Q: What surface does the binder cover? The target is a rhodanese domain-containing protein from a Pelagibacteraceae bacterium, and the binder is a nanobody.

Target sequence: MIKQIKSSEVKKFIESNPETVLLDVRTEDEWNSLGKPDTKNFGIKSYFITISQDSNFLESVKQNINKKNQVLVMCAAGGRSMIAANLLANEGYSVLNISDGFSGNKEDPGWKNSGLPSLINI

Starting nanobody: QVQLVESGGGLVQPGGSLRLSCAASGSLSSNSLVGWYRQAPGEQRESVASMVGEGKIQYADSVKGRFTISRDNAKNTVALQMNSLKPEDTAVYYCHALDLPRRGYAEYWGQGTQVTVSS

Backbone model:
């Protein structure tokens, strides 16, 4: 079953799991208008690969992210990233879903509203 | 808009079996995430089983080996076969789907069906 993690717990998780990467599956319009997570100060790489109806999402992930990495998957509020996490788990990736995403949901504030480092541009 | 309707809930003795079915009012894409959640009184809703496509399945540890999810895209149905039922399986079971249309995504919940496992 796909395990959940809140955006506020990510820094502590990385301290115990240094092979972690972040995967943001939102759209380019969302990245440009709402911003992106900035993981430089956490010492991990971030990847920005839109999940869509097309099958190229998995191909793009396979070209960029090693299966040895622990993948934290996010979208805006935790929904789309659940689809992504299930697809990646089926391909053999170790995954956690960031349940409140970049923008938050009814239960938790999300990456941006928790004051975590963010970028406006690419 | 897709509607999800569950059926097959009821009262069953411990060790018994039930088969839940979920009928979708329209087609979901082949890459949709479909599944079953459950919620016992006073508890948070938890994922029980989920499936992307036709054979990529995830189960909660508490139901592995006892529950089987299946999907029939031609009939727009998702089923949950529940064997070796235990009192702790007592809950309202919800059908759930996340679909990826061309832009964004769509989320659908059923209204739930009660499963009660009691002597």
């Amino acid at each position: 079953m796909i395990k959940q993690i809140k955006s506020s717990e990510v820094k502590k998780f990385i301290e115990s799991n240094p092979e972690t990467v972040l995967l943001d599956v939102r759209t380019e319009d969302e990245w440009n208008s709402l911003g992106k997570p900035d993981t430089k100060n956490f010492g991990i790489k971030s990847y920005f690969i839109t999940i869509s109806q097309d099958s190229n999402f998995l191909e793009s992930v396979k070209q960029n992210i090693n299966k040895k990495n622990q993948v934290l998957v996010m979208c805006a509020a935790g929904g789309r990233s659940m689809i992504a996490a299930n697809l990646l788990a089926n391909e053999g990736y170790s995954v956690l879903n960031i349940s409140d995403g970049f923008s938050g949901n009814k239960e938790d504030p999300g990456w941006k509203n928790s004051g975590l480092p963010s970028l406006i541009n690419i | 808009q897709v509607q999800l309707v569950e059926s097959g809930g009821g009262l069953v003795q411990p060790g018994g079996s039930l088969r839940l079915s979920c009928a979708a009012s329209g087609s979901l894409s082949s890459n949709s995430l479909v599944g079953w959640y459950r919620q016992a009184p006073g508890e948070q809703r938890e994922s029980v089983a989920s499936m992307v496509g036709e054979g990529k399945i995830q189960y909660a540890d508490s139901v592995k080996g006892r529950f089987t999810i299946s999907r029939d895209n031609a009939k727009n149905t998702v089923a949950l076969q529940m064997n070796s039922l235990k009192p702790e399986d007592t809950a309202v079971y919800y059908c759930h789907a996340l679909d990826l249309p061309r832009r964004g995504y769509a989320e659908y919940w059923g209204q739930g069906t009660q499963v009660t496992v009691s002597s």

A: It covers a largely helical patch running from target Gly79 to Asn90, along with the loop around Ile51 and Ser52 and the N-terminus. All structures and binding outcomes here come from computer predictions, with nothing measured. Residues are numbered sequentially along each chain, not by an antibody scheme.

Q: Taking the best design so far as the baseline, what does R102Y do? Binder Arg102, in CDR3, only grazes target Gln53.

A: It is expected to hurt, so arginine stays. Tyrosine grazes the same residue, and binder Leu100 gains a backbone hydrogen bond to Gln53. These contacts do not explain the setback.

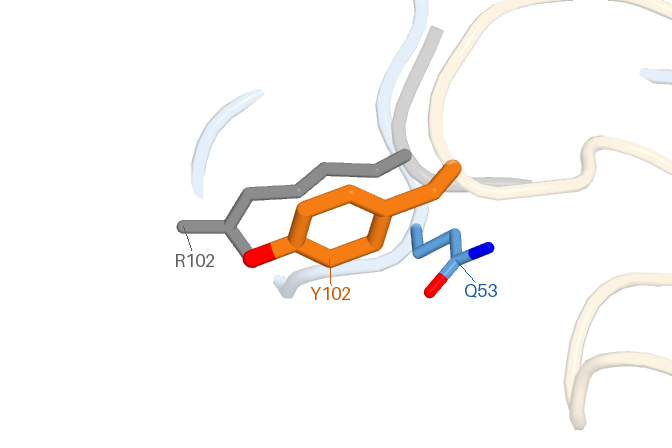
R102Y beside target Gln53, with the old side chain in gray, the new one in orange and the target in blue. The close-ups each come from a single predicted structure, whose polar contacts are dashed; the text follows the consensus of the predictions, so the two can differ.

Q: What about L100H? Leu100, also in CDR3, rests against target Ile51, Ser52 and Ile83.

A: That is computed to be strongly unfavorable and is dropped. The variant has no reliable binding pose from which to read contacts. A reasonable inference is that the flat, polar histidine ring is a poor substitute for leucine against the target's isoleucines.

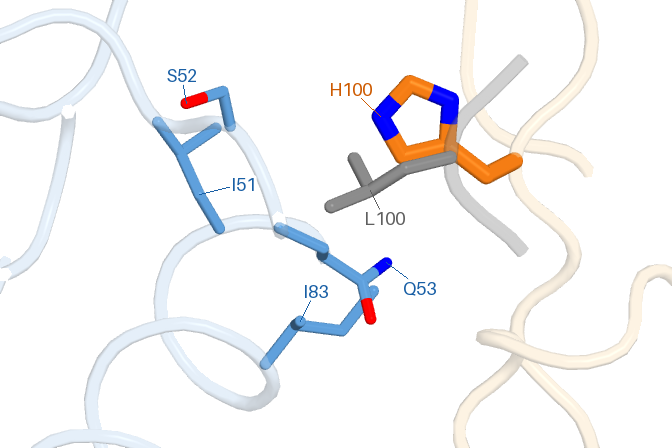
L100H with target Ile51, Ser52, Gln53 and Ile83.

Q: In CDR2, Lys56 lies against target Asn90 and makes a backbone hydrogen bond to it. How does K56N fare?

A: It is computed to be about neutral, and the baseline keeps lysine. Asparagine also contacts Asn90 and hydrogen-bonds to it, which suggests that lysine's length and positive charge add little here.

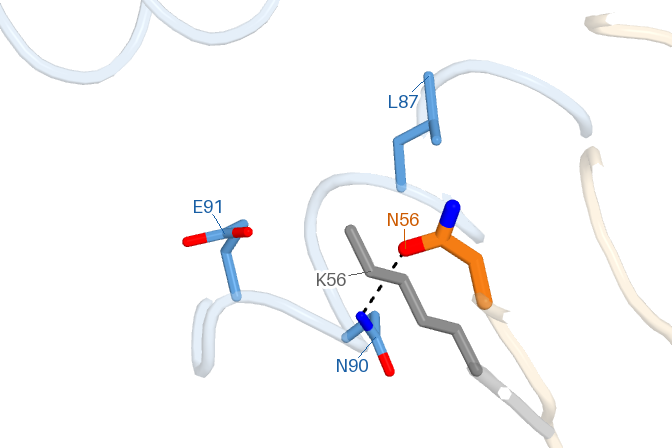
K56N with target Leu87, Asn90 and Glu91.

Q: And L33F? Leu33, in CDR1, sits against Met82, Ile83 and Asn86 of the target helix.

A: This substitution is expected to hurt, and leucine remains. The variant cannot be placed on the target with confidence. Phenylalanine is still hydrophobic, so the difficulty may be fitting a larger, rigid ring against the helix.

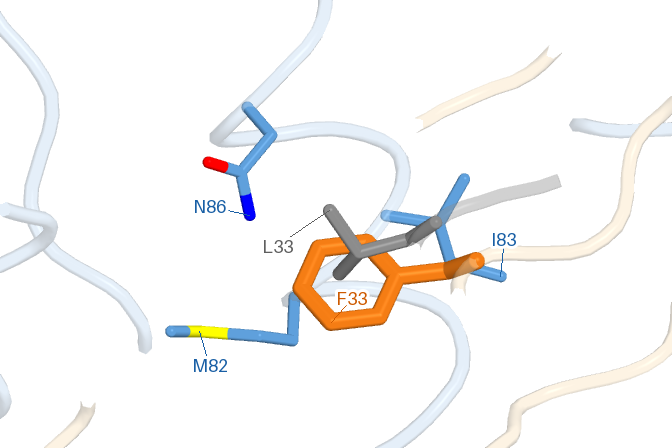
L33F with target Met82, Ile83 and Asn86.

Q: Asp99 in CDR3 has no consistent contact with the target. What happens with D99E?

A: On this baseline it is computed to be unfavorable, so it is set aside. No dependable pose emerges. Glutamate keeps the charge and adds only a methylene group, and the contacts offer no explanation.

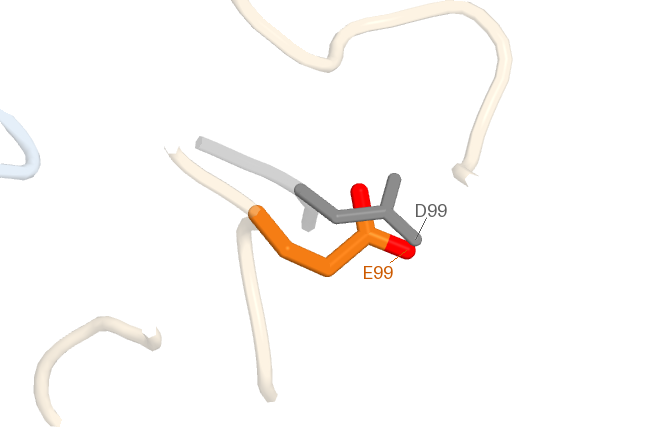
D99E, with no target residue near enough to draw.

Q: What of N31L? Asn31, in CDR1, makes only glancing contact with target Ile83.

A: It is expected to help, and this variant becomes the baseline. Leu31 brushes target Ser52, Gln53, Ile83 and Leu87. Binder Leu100 also gains contact with target Arg80 and a backbone hydrogen bond to Gln53. A nonpolar side chain probably suits the neighborhood of Ile83 and Leu87 better than an amide does. The hydrogen bond alone is a weak explanation, since it also appears with R102Y.

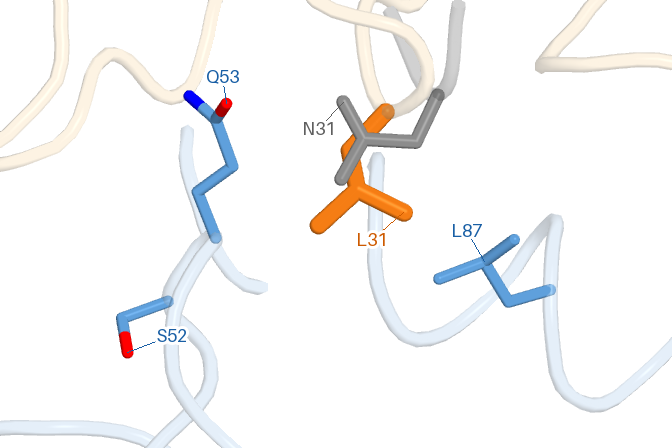
N31L with target Ser52, Gln53 and Leu87.

Q: How does K56S+L98I+Y105D compare? In this baseline, binder Lys56 contacts target Asn90, while in CDR3 Leu98 meets target Gly79 and Ile83, and Tyr105 leans on target Arg80.

A: The combination is computed to be favorable, and all three substitutions carry forward. Ser56 and Ile98 keep their predecessors' contacts. Asp105 lies against Gly79, hydrogen-bonds to the backbone of Gly79 and Arg80, and forms a salt bridge with Arg80.

Elsewhere, binder Ser29 now contacts target Gln53, binder Val52 reaches target Ile83, and binder Gly104 makes a backbone hydrogen bond to Arg80, while binder Leu33 loses target Asn86. A carboxylate plausibly suits the start of this helix, where backbone NH groups lie beside a positive side chain. Still, the substitutions arrive together, so none can take the credit alone.

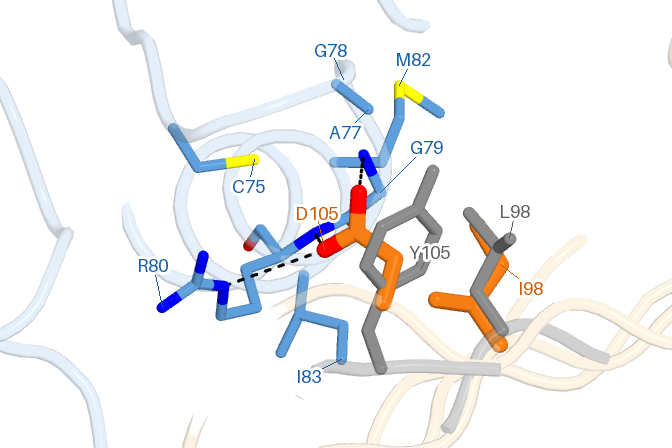
Y105D and L98I, with the old binder laid onto the new pose, near target Gly79, Arg80, Met82 and Ile83.

Q: Ser32 in CDR1 just brushes target Ile83. What does S32M do?

A: Little change is expected, so serine stays. Methionine finds no consistent target contact, and packing against target Gln53 passes from binder Ser29 to Leu31. The added hydrophobic length apparently has nothing to settle against.

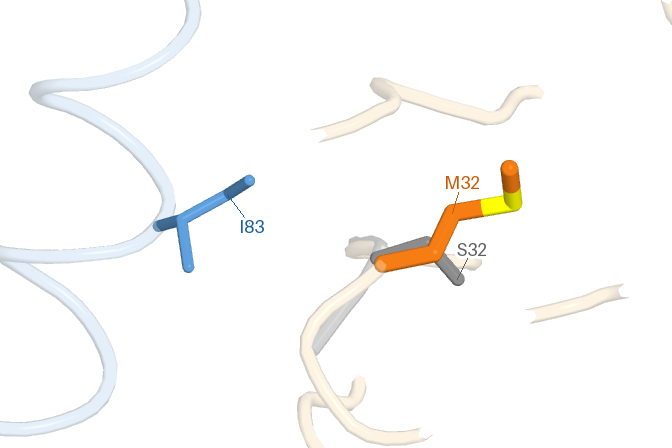
S32M with target Ile83.

Q: What about L33Q+V52I+L100I? Binder Leu33 contacts target Met82 and Ile83. Val52, in CDR2, covers target Ile83, Asn86 and Leu87, and binder Leu100 meets target Ile51, Ser52, Arg80 and Ile83.

A: Together they are expected to hurt badly, and none is kept. The pose is too uncertain to show new contacts. All three positions touch Ile83, so adding a polar amide while reshaping two aliphatic side chains may spoil the packing around it. Their separate effects are unknown.

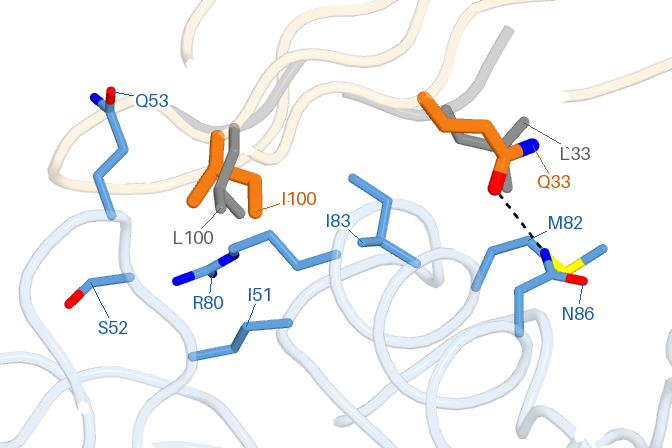
L100I and L33Q with target residues including Ile51, Ser52, Met82, Ile83 and Asn86.

Q: Binder Arg102 now skims target Thr27 and Arg80. How does reversing its charge with R102E turn out?

A: The computed effect is roughly nil, and the baseline stands. Glutamate retains only faint contact with Thr27. Although Arg80 is nearby, this position seems too loosely engaged for its charge to matter much.

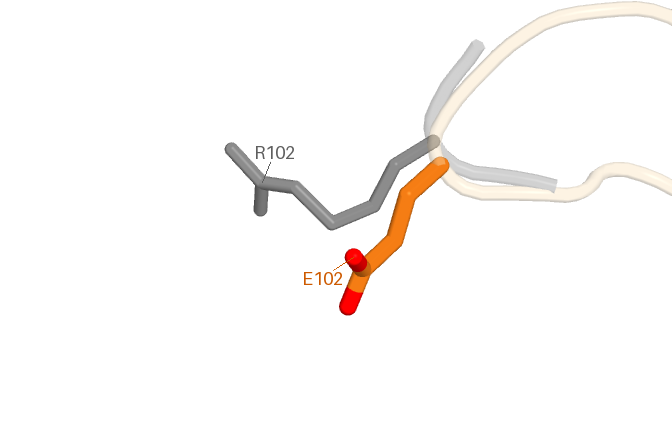
R102E, with no target residue within drawing distance.

Q: And D99E on the present baseline, where binder Asp99 lightly touches target Ile83?

A: Here it is expected neither to help nor to hurt, and aspartate stays. Glutamate makes the same light contact. The earlier penalty thus seems to depend on the surrounding sequence or pose, and neither setting favors the longer side chain.

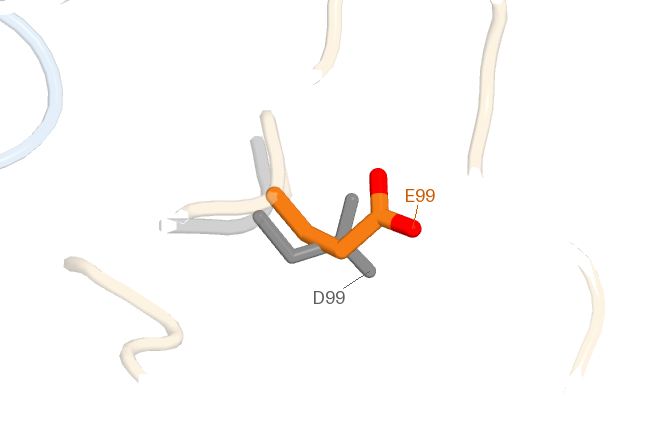
D99E, shown without target residues because none is close enough.

Q: Tyr59 in CDR2 has marginal contact with target Met1. What follows from Y59D?

A: It is computed to be about even with the baseline and is not adopted. Asp59 makes a backbone-to-backbone hydrogen bond with Met1, as tyrosine does in the starting design. Such a bond needs no particular side chain, which may explain the tolerance.

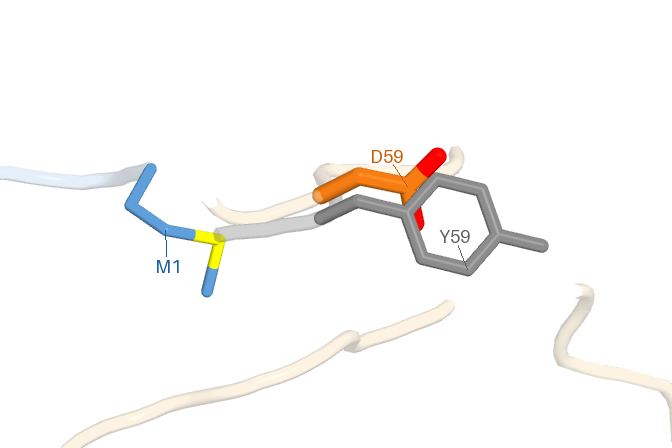
Y59D with target Met1.

Q: How about L33W+L100M+D105T? Binder Leu33 lies on target Met82 and Ile83, and binder Leu100 on target Ile51, Ser52, Arg80 and Ile83. Binder Asp105 bonds to the backbone of target Gly79 and Arg80 and pairs with the arginine's charge.

A: This variant is computed to be strongly unfavorable, leaving the baseline in place. It yields no trustworthy pose. Tryptophan may crowd the helix, methionine lacks leucine's branched shape, and threonine cannot form a salt bridge. Any of these could contribute.

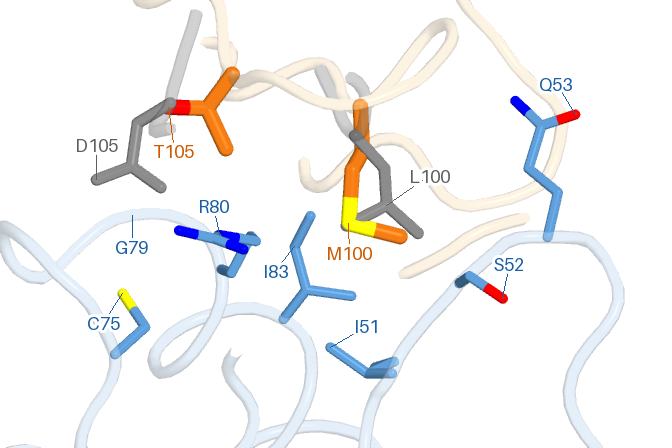
L100M and D105T with target residues including Ile51, Ser52, Gly79, Arg80 and Ile83.

Q: Ser29 in CDR1 rests on target Gln53. What does S29T change?

A: Predicted binding is essentially unchanged, so serine remains. Threonine keeps the contact and adds a hydrogen bond to Gln53, while binder Leu33 regains target Asn86. A new hydrogen bond may bring little if it merely replaces one to water.

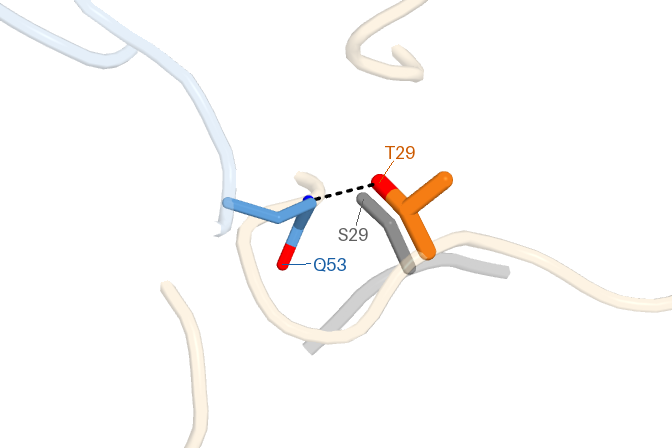
S29T with target Gln53.

Q: What about P101L? Pro101, in CDR3, makes no lasting contact with the target.

A: The substitution is expected to help and joins the baseline. Leucine makes no lasting contact either. Binder Asp105 gains packing against target Arg80 but loses its hydrogen bond to the Gly79 backbone, and binder Gly104 loses its backbone bond to Arg80. These shifts do not clearly explain the gain. Removing proline's backbone constraint may let the loop settle differently.

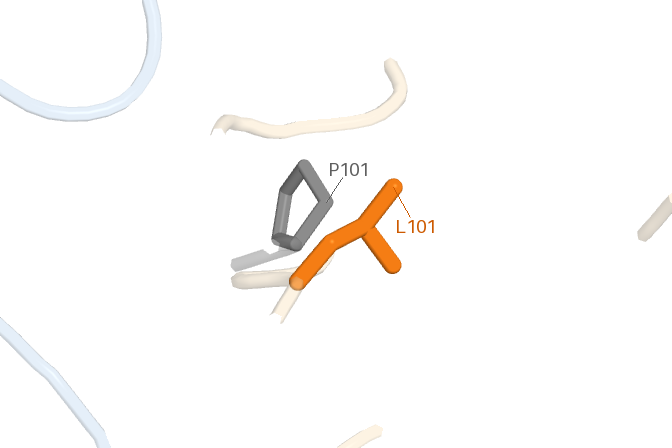
P101L, with no target residue close enough to show.

Q: And S30T+L100V+D105T? Ser30 in CDR1 grazes target Gln53. Binder Leu100 contacts target Ser52, Arg80 and Ile83, with a backbone hydrogen bond to Gln53, and binder Asp105 lies against target Gly79 and Arg80.

A: That set is expected to hurt greatly and is discarded. Thr30 and Thr105 keep the old contacts, and binder Arg103 gains one with target Glu30. Val100, however, only skims Gln53 and Ile83. Valine may be too short to span the target's loop and helix, though the other substitutions, including the loss of Asp105's charge, could share the blame.

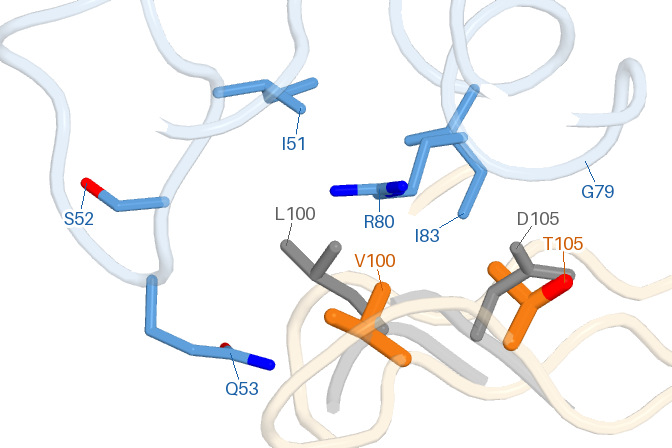
L100V and D105T with target Ile51, Ser52, Gln53, Gly79, Arg80 and Ile83.

Q: Which design comes out best overall?

A: The one carrying N31L+K56S+L98I+P101L+Y105D. It is computed to be far more favorable than the start, with moderate confidence in its predicted interface.

Final sequence: QVQLVESGGGLVQPGGSLRLSCAASGSLSSLSLVGWYRQAPGEQRESVASMVGEGSIQYADSVKGRFTISRDNAKNTVALQMNSLKPEDTAVYYCHAIDLLRRGDAEYWGQGTQVTVSS

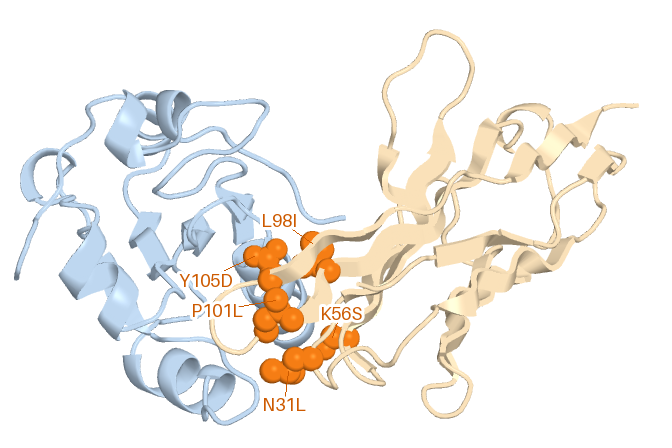
The whole final complex, with the target in pale blue, the binder in pale orange and the side chains that differ from the start as orange spheres.

Q: What does this target want from a binder?

A: The predictions favor aliphatic side chains around target Ile83, supplied by binder Leu33, Val52, Ile98 and Leu100, with Leu100 also reaching the target loop at Ser52 and Gln53. Small polar residues serve alongside them: binder Ser50 hydrogen-bonds to target Asn86, and binder Ser56 meets target Leu87 and Asn90. Binder Ser47 and Gln58 cover the target's N-terminus.

They also favor leucine at binder positions 31 and 101, despite little or no direct contact. Aspartate at 105, beside target Gly79 and Arg80, is supported only as part of a combination, and its polar bonds vary between models.

They disfavor phenylalanine at 33, histidine at 100 and tyrosine at 102, and give no reason to lengthen Asp99. Every variant that replaces Leu33 or Leu100 is expected to hurt, so the predictions favor keeping both.